# Side-chain edits to a minibinder against a Brevibacillus DUF7736 protein

The binder covers a largely helical surface of the DUF7736 domain-containing protein from Brevibacillus, where nonpolar side chains mix with polar ones and loops contribute several charged residues. It is a 63-residue minibinder that meets this surface with its second and third helices.

Target sequence: MKLFHISDILSVTTGKLLSTRRMDGVYDILNHMTGESLVTHQLPRAIKVCSPFLLSQHPELLVVDADNIDENNLEAWIDEQLKVYGEFLAVEPLAPGRYQSMDAIEEAKEMIDDCDTFPDRSMTYRISR

Starting binder sequence: MEEIYKYFFRIADSEKDPDLRETAKRRLEKARELLKNVDDPEIVTLVLTVTLMILRRFYKNIR

Structure prediction before any mutation:
Amino acid sequence: MKLFHISDILSVTTGKLLSTRRMDGVYDILNHMTGESLVTHQLPRAIKVCSPFLLSQHPELLVVDADNIDENNLEAWIDEQLKVYGEFLAVEPLAPGRYQSMDAIEEAKEMIDDCDTFPDRSMTYRISR
Amino acid sequence: MEEIYKYFFRIADSEKDPDLRETAKRRLEKARELLKNVDDPEIVTLVLTVTLMILRRFYKNIR
């Protein structure tokens, strides 16, 4: 169990970069929950796995969405969430077996082969340049 | 192989957001360490591409 800032938690549950530590907060909470040392392309799968588990730990957060949040209103919005839910909440790691550990290079290869995961195969022309 | 790394580090260094720029450079270095024994330029290019693509997505919005 470890305490995380509400903005770190909400970054995972909403899928938006809300953390006051920016990406460092995202890596930190996901590494804690998965027990991994995640590389960047592993983060989307980790978020998909961890988000519902975070919500089961803190079900009050189910009603929180960030659909209209951007750089102009983020700070004020985080302050509002902090007052309602608390600044730091306890986060447990996933139960053993809930996150499938995968070799980072193999995961990248599966991303290129999986149309649902890799958004546009035309990105490959950019790679060769 | 070094040309591929130079290309992606040049892209990262061109990011206007200072936090994204520094984060991208750090994560490309971690990717290079991951790839240190990989000789296949397609795999290297893939990993570096998805690294920058996903970081840019986070900085626009995590969806």

All structures and effects on binding described here are computed, not measured. Each variant is compared with the template, meaning the best design so far, which is initially the starting binder.

## R27Q

Arg27, in binder helix 2, rests against target Tyr27 and hydrogen-bonds to it. Swapped into the template, R27Q is predicted to impair binding.

Glutamine keeps both interactions and adds a hydrogen bond to target Thr40. Elsewhere, binder Val47 meets target His41, while binder Phe58 leaves target Leu43. The extra hydrogen bond may not make up for losing arginine's longer, charged side chain, which can lie along an aromatic ring. Arg27 stays.

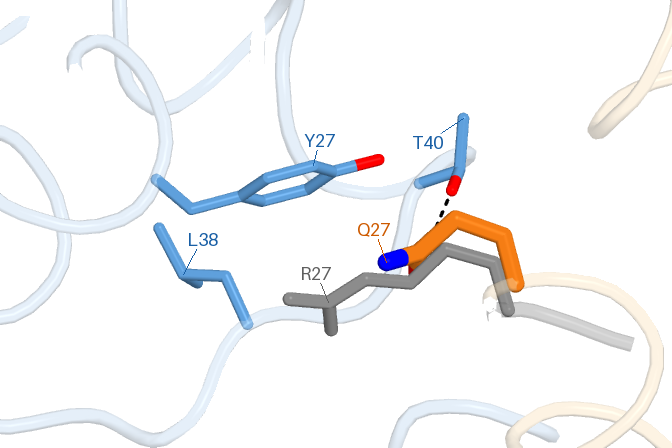
R27Q beside target Tyr27, Leu38 and Thr40, with the old side chain in gray, the new one in orange and target residues in blue. Only one of the repeated predictions is pictured each time, with dashes for its possible hydrogen bonds; the text follows the consensus of the predictions, so the two can differ.

## I54T

Ile54, in binder helix 3, contacts target Thr40, Pro44 and Met111. In the model, I54T appears to leave the binder no better or worse at binding.

Threonine holds on to target Thr40 and Pro44 and exchanges Met111 for His41. It branches near the backbone as isoleucine does, and this partly polar patch probably accommodates its hydroxyl. The template keeps Ile54.

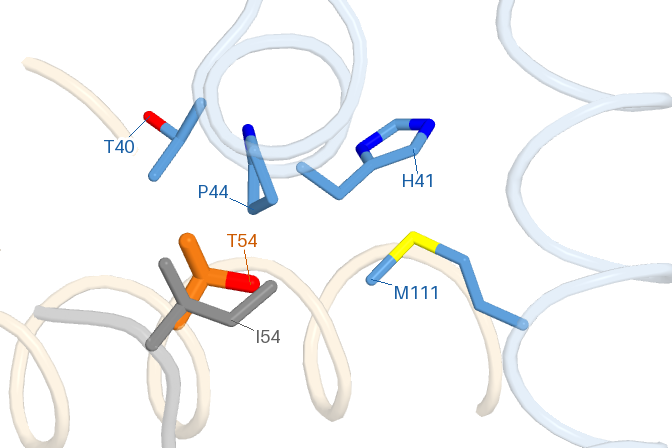
I54T with target Thr40, His41, Pro44 and Met111.

## L55F

Leu55, next along binder helix 3, sits against target Met23 and Thr40. Carrying L55F, the binder forms a weaker predicted interaction than the template does.

Phenylalanine touches the same residues, but binder Leu35 loses target Ile105 and binder Ile62 loses target Leu17. These distant losses suggest that the rigid, bulkier ring shifts how the binder sits. The edit is dropped.

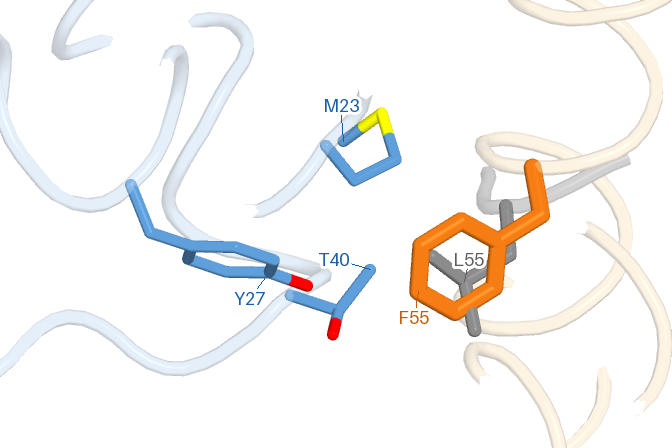
L55F with target Met23, Tyr27 and Thr40.

## L55Q

This variant puts a polar amide where binder Leu55 meets target Met23 and Thr40. Introduced into the template, L55Q is expected to weaken binding.

Glutamine keeps target Met23, leaves Thr40 and hydrogen-bonds to Tyr27, while binder Arg27 loses its own bond to that tyrosine. Binder Thr23 and Leu35 also lose contacts, although binder Val38 reaches target Ile105, and binder Glu42 and Ile43 reach target Ile112. The cost of burying an amide beside methionine may outweigh those gains. Leu55 remains.

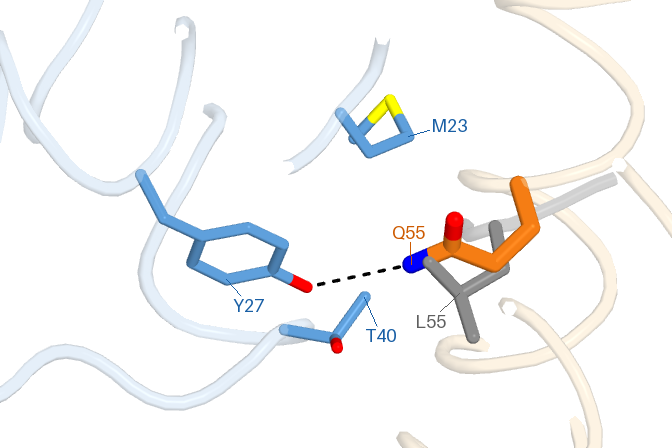
L55Q with target Met23, Tyr27 and Thr40.

## V50L

Val50, in binder helix 3, lies against target His41. In the model, V50L appears to make the binder better at binding the target.

Leucine retains target His41 and extends to Ala108 and Met111. Its extra length probably fills nonpolar space that valine cannot reach, shielding more surface from water. V50L is carried into the template.

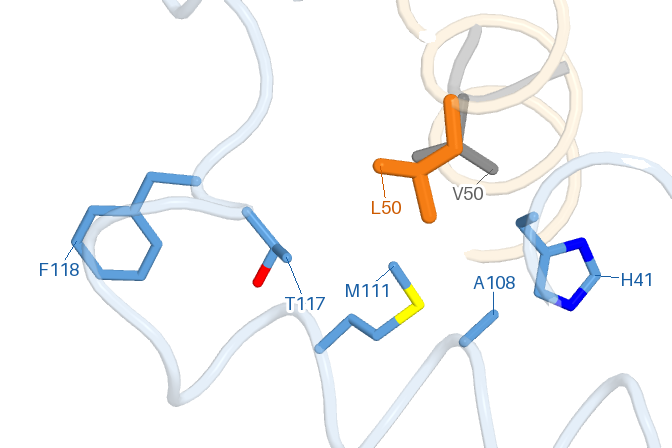
V50L with target His41, Ala108, Met111, Thr117 and Phe118.

## R27Y

Here an aromatic ring replaces binder Arg27, which contacts and hydrogen-bonds to target Tyr27. With R27Y, the computed interaction is weaker than the template's.

The new tyrosine still touches target Tyr27 but hydrogen-bonds to target Asp24 instead. Binder Leu46 gains target Phe118, and binder Ile62 forms a backbone hydrogen bond with target Glu71. These contacts do not explain the decline, though losing a positive charge near target Asp24 may contribute. Arg27 is retained.

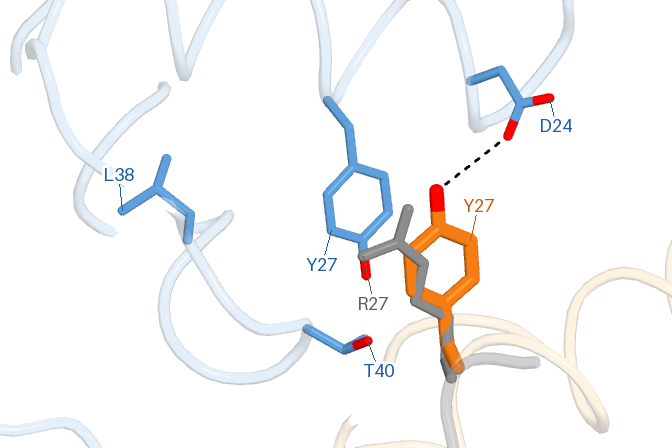
R27Y with target Asp24, Tyr27, Leu38 and Thr40.

## F58R

Phe58, in binder helix 3, nestles among target Leu17, Met23, Leu43 and Ile47. Swapped into the template, F58R is predicted to impair binding severely.

Arginine finds no lasting contact, and the binder adopts a different pose. This hydrophobic pocket offers nothing to offset a buried charge, so the edit probably removes an anchor for the whole helix. Phe58 stays.

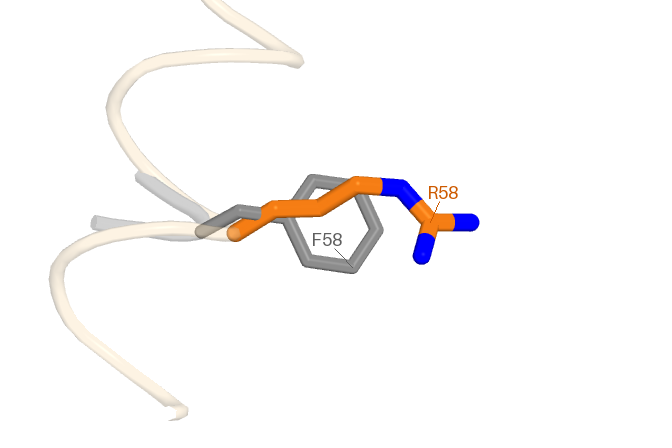
F58R, with the old binder laid onto the new pose and no target residue close enough to be drawn.

## R63Q

Arg63, in the loop that ends the binder, only grazes target Asp70 and Glu71. In the model, R63Q appears to improve binding.

Glutamine has no stable partner on the target, but binder Thr45 now meets target Tyr125 and binder Leu46 meets target Phe118. Local contacts do not explain why removing a positive charge near acidic residues helps, and the effect may be indirect. R63Q joins the template.

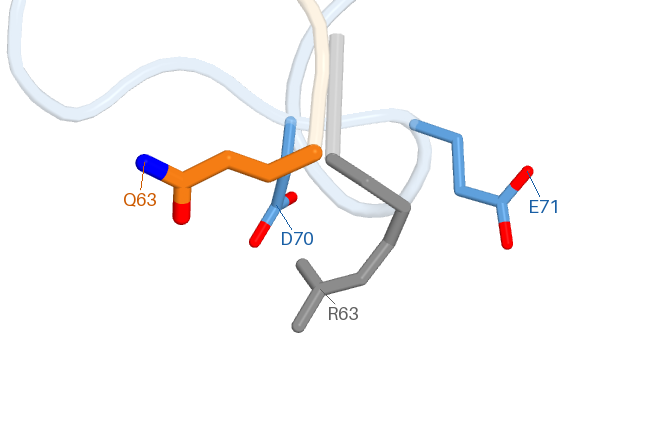
R63Q with target Asp70 and Glu71.

## P41A

Pro41, early in binder helix 3, makes glancing contact with target Arg129. Carrying P41A, the binder matches the template in predicted binding.

Alanine makes no consistent target contact. Proline is usually tolerated at the start of a helix, so there is probably little strain for alanine to relieve. The template keeps Pro41.

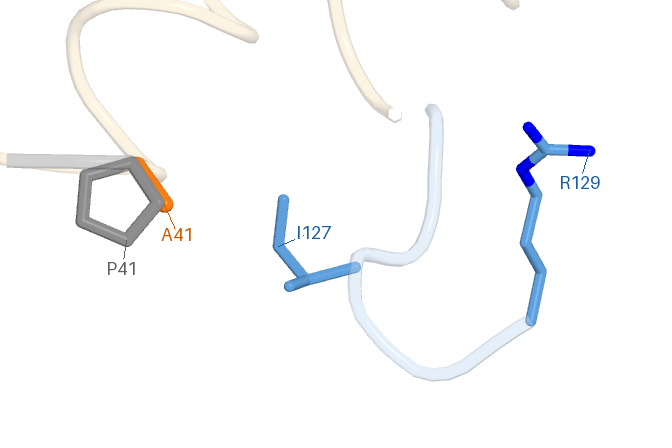
P41A with target Ile127 and Arg129.

## N61S

Asn61, late in binder helix 3, brushes the target loop at Gly15 and Lys16. Placed in the template, N61S boosts predicted binding.

Serine settles against target Lys16, forms a backbone hydrogen bond with it and also bonds to the backbone of target Leu17. Binder Ile62 gains target Leu74, while binder Thr45 loses target Tyr125. The shorter side chain probably lets the helix end approach the loop closely enough for these bonds. N61S is carried forward.

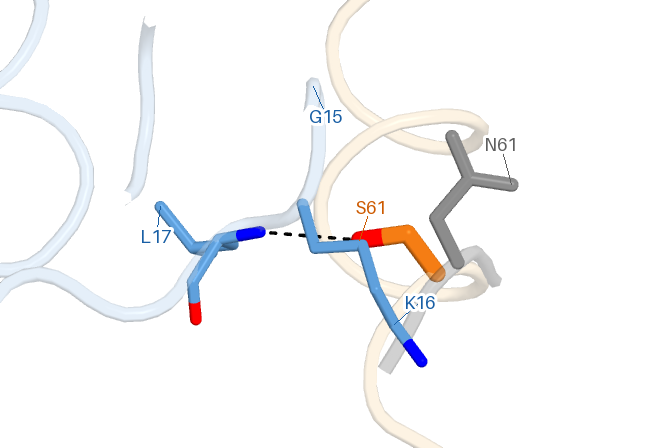
N61S with target Gly15, Lys16 and Leu17.

## R26Y

Arg26, in binder helix 2, forms a salt bridge with target Asp24. In the model, R26Y appears to leave binding about where it was.

Tyrosine does not engage the target steadily, but binder Phe8 reaches target Tyr125, and binder Arg27 recovers a hydrogen bond to target Tyr27 that the current template lacks. Either these gains compensate or the salt bridge is worth little. Arg26 remains.

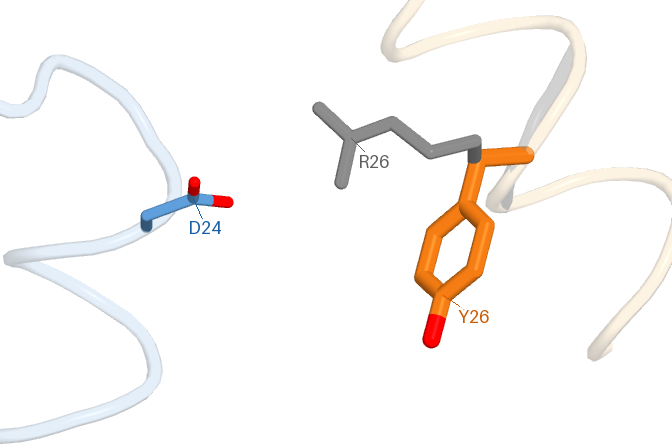
R26Y with target Asp24.

## R27W

In the current template, binder Arg27 leans on target Tyr27 without a hydrogen bond. With R27W, the modelled interaction is about as strong as the template's.

Tryptophan covers target Tyr27 and also Val39. Its broad ring may recover through packing what arginine otherwise supplies, which glutamine and tyrosine apparently cannot do in the earlier templates. The edit is not kept.

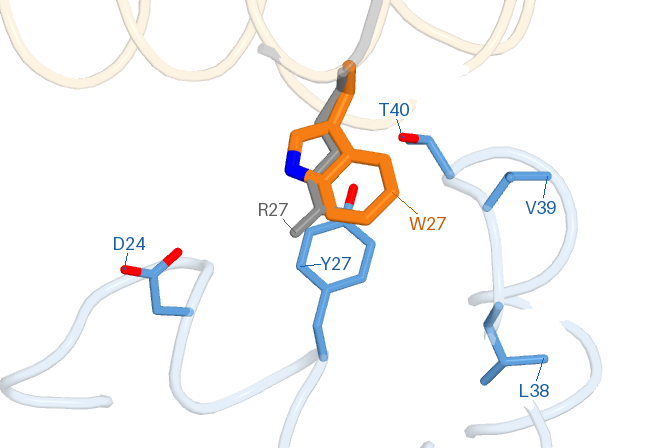
R27W with target Asp24, Tyr27, Leu38, Val39 and Thr40.

## Y59M

Tyr59, in binder helix 3, lies across target Leu17 and Met23. Swapped into the template, Y59M is expected to impair binding.

Methionine reaches both residues, and binder Ile62 gains target Lys16 and Leu18. However, binder Ser61 loses its backbone hydrogen bond to target Lys16, and binder Asp19 parts from target Arg22. The flat ring may brace this region better than a flexible chain can. Tyr59 stays.

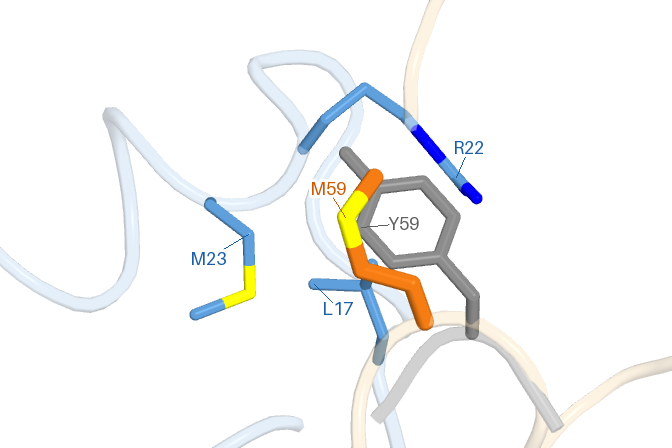
Y59M with target Leu17, Arg22 and Met23.

## L55M

This edit gives an unbranched nonpolar side chain to binder position 55, where leucine touches target Met23 and Thr40. In the model, L55M appears neither to help nor to hurt binding.

Methionine contacts only target Met23, and binder Phe58 loses target Leu17. Taken with the phenylalanine and glutamine variants, this suggests that a nonpolar side chain of modest bulk matters more here than contact with target Thr40. The template keeps Leu55.

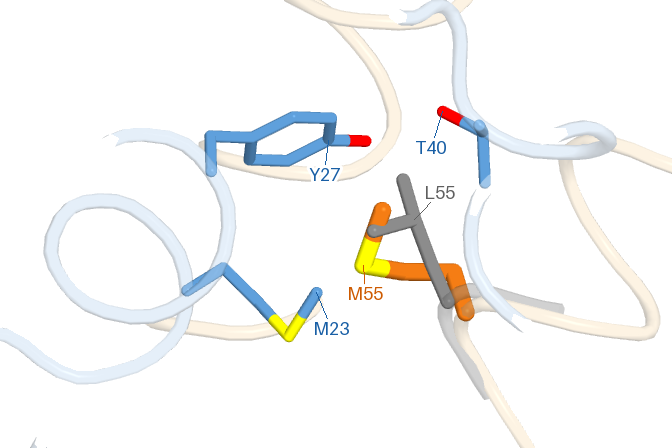
L55M with target Met23, Tyr27 and Thr40.

## T45L

Thr45, in binder helix 3, has no persistent target contact in the template. Carrying T45L, the binder is predicted to bind about as well as before.

Leucine reaches target Ile127, and binder Arg27 hydrogen-bonds to target Tyr27. The added nonpolar contact may be too peripheral to matter. Thr45 is retained.

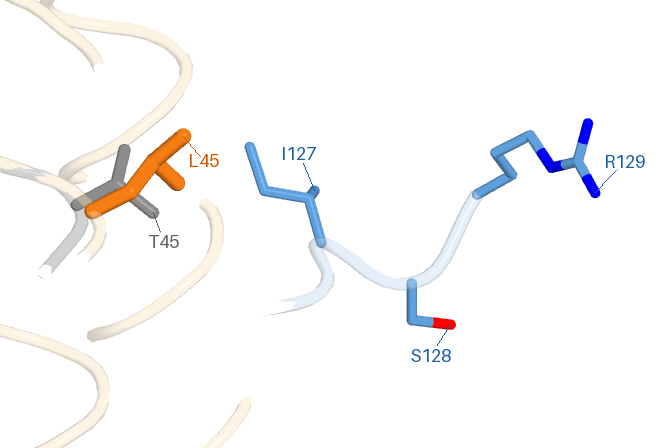
T45L with target Ile127, Ser128 and Arg129.

## R27P

Proline takes the place of binder Arg27, the helix 2 residue resting on target Tyr27. Introduced into the template, R27P sharply reduces predicted binding.

Proline only skims target Tyr27 and Thr40. Binder Asp19 loses target Arg22, and binder Val47 loses target His41. Besides being short, proline lacks the backbone hydrogen that a helix interior needs, so it probably distorts helix 2. The edit is dropped.

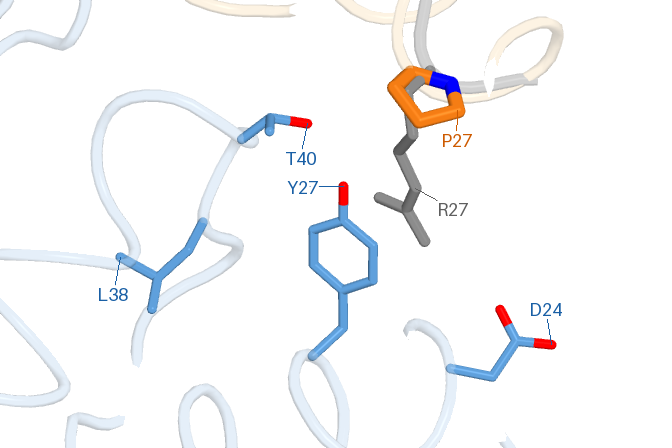
R27P with target Asp24, Tyr27, Leu38 and Thr40.

## R26M

Methionine replaces binder Arg26, the salt-bridge partner of target Asp24. In the model, R26M appears to leave the binder no better or worse at binding.

Methionine scarcely reaches target Asp24. Binder Arg27 gains its hydrogen bond to target Tyr27, and binder Val47 loses target His41. As with tyrosine here, the salt bridge seems dispensable, perhaps because the neighboring arginine compensates. The template is unchanged.

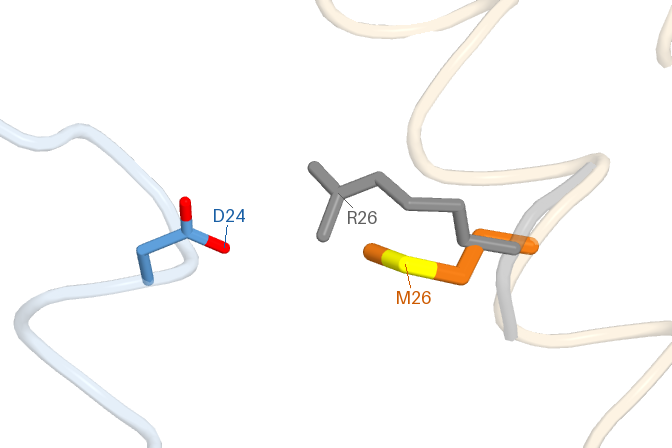
R26M with target Asp24.

## The design with V50L, N61S and R63Q

The best design of the series carries these three edits and is predicted to bind far better than the starting binder, with a confidently modelled interface.

Final binder sequence: MEEIYKYFFRIADSEKDPDLRETAKRRLEKARELLKNVDDPEIVTLVLTLTLMILRRFYKSIQ

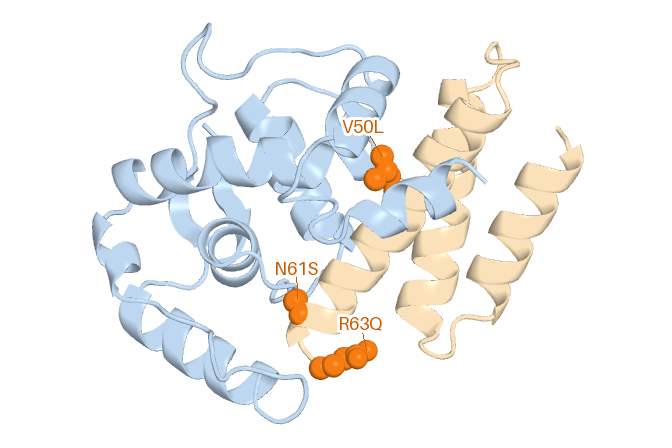
The whole final complex, with the target in pale blue, the binder in pale orange and the side chains that differ from the start as orange spheres.

## What this target wants from a binder

The predictions favor a nonpolar face on binder helix 3. Phe58 appears to anchor it among target Leu17, Met23, Val26, Leu43 and Ile47. Binder position 50 prefers leucine to valine, reaching target His41, Ala108, Met111 and Phe118. Around target Met23, leucine or methionine suits binder position 55, and tyrosine outperforms methionine at 59. Binder position 54 accepts isoleucine or threonine.

At the binder's C-terminal end, the predictions favor serine at 61, hydrogen-bonded to the target loop at Lys16 and Leu17, and glutamine over arginine at 63, for unclear reasons. On binder helix 2, position 27 does best with arginine or tryptophan against target Tyr27. Binder Leu34 and Leu35 cover target Ile105, but their preferences are untested. Binder positions 26, 41 and 45 tolerate the edits tried.

The predictions argue most strongly against arginine at binder position 58 and proline at 27. They also disfavor phenylalanine or glutamine at 55 and glutamine or tyrosine at 27, even where the new side chain makes a hydrogen bond of its own.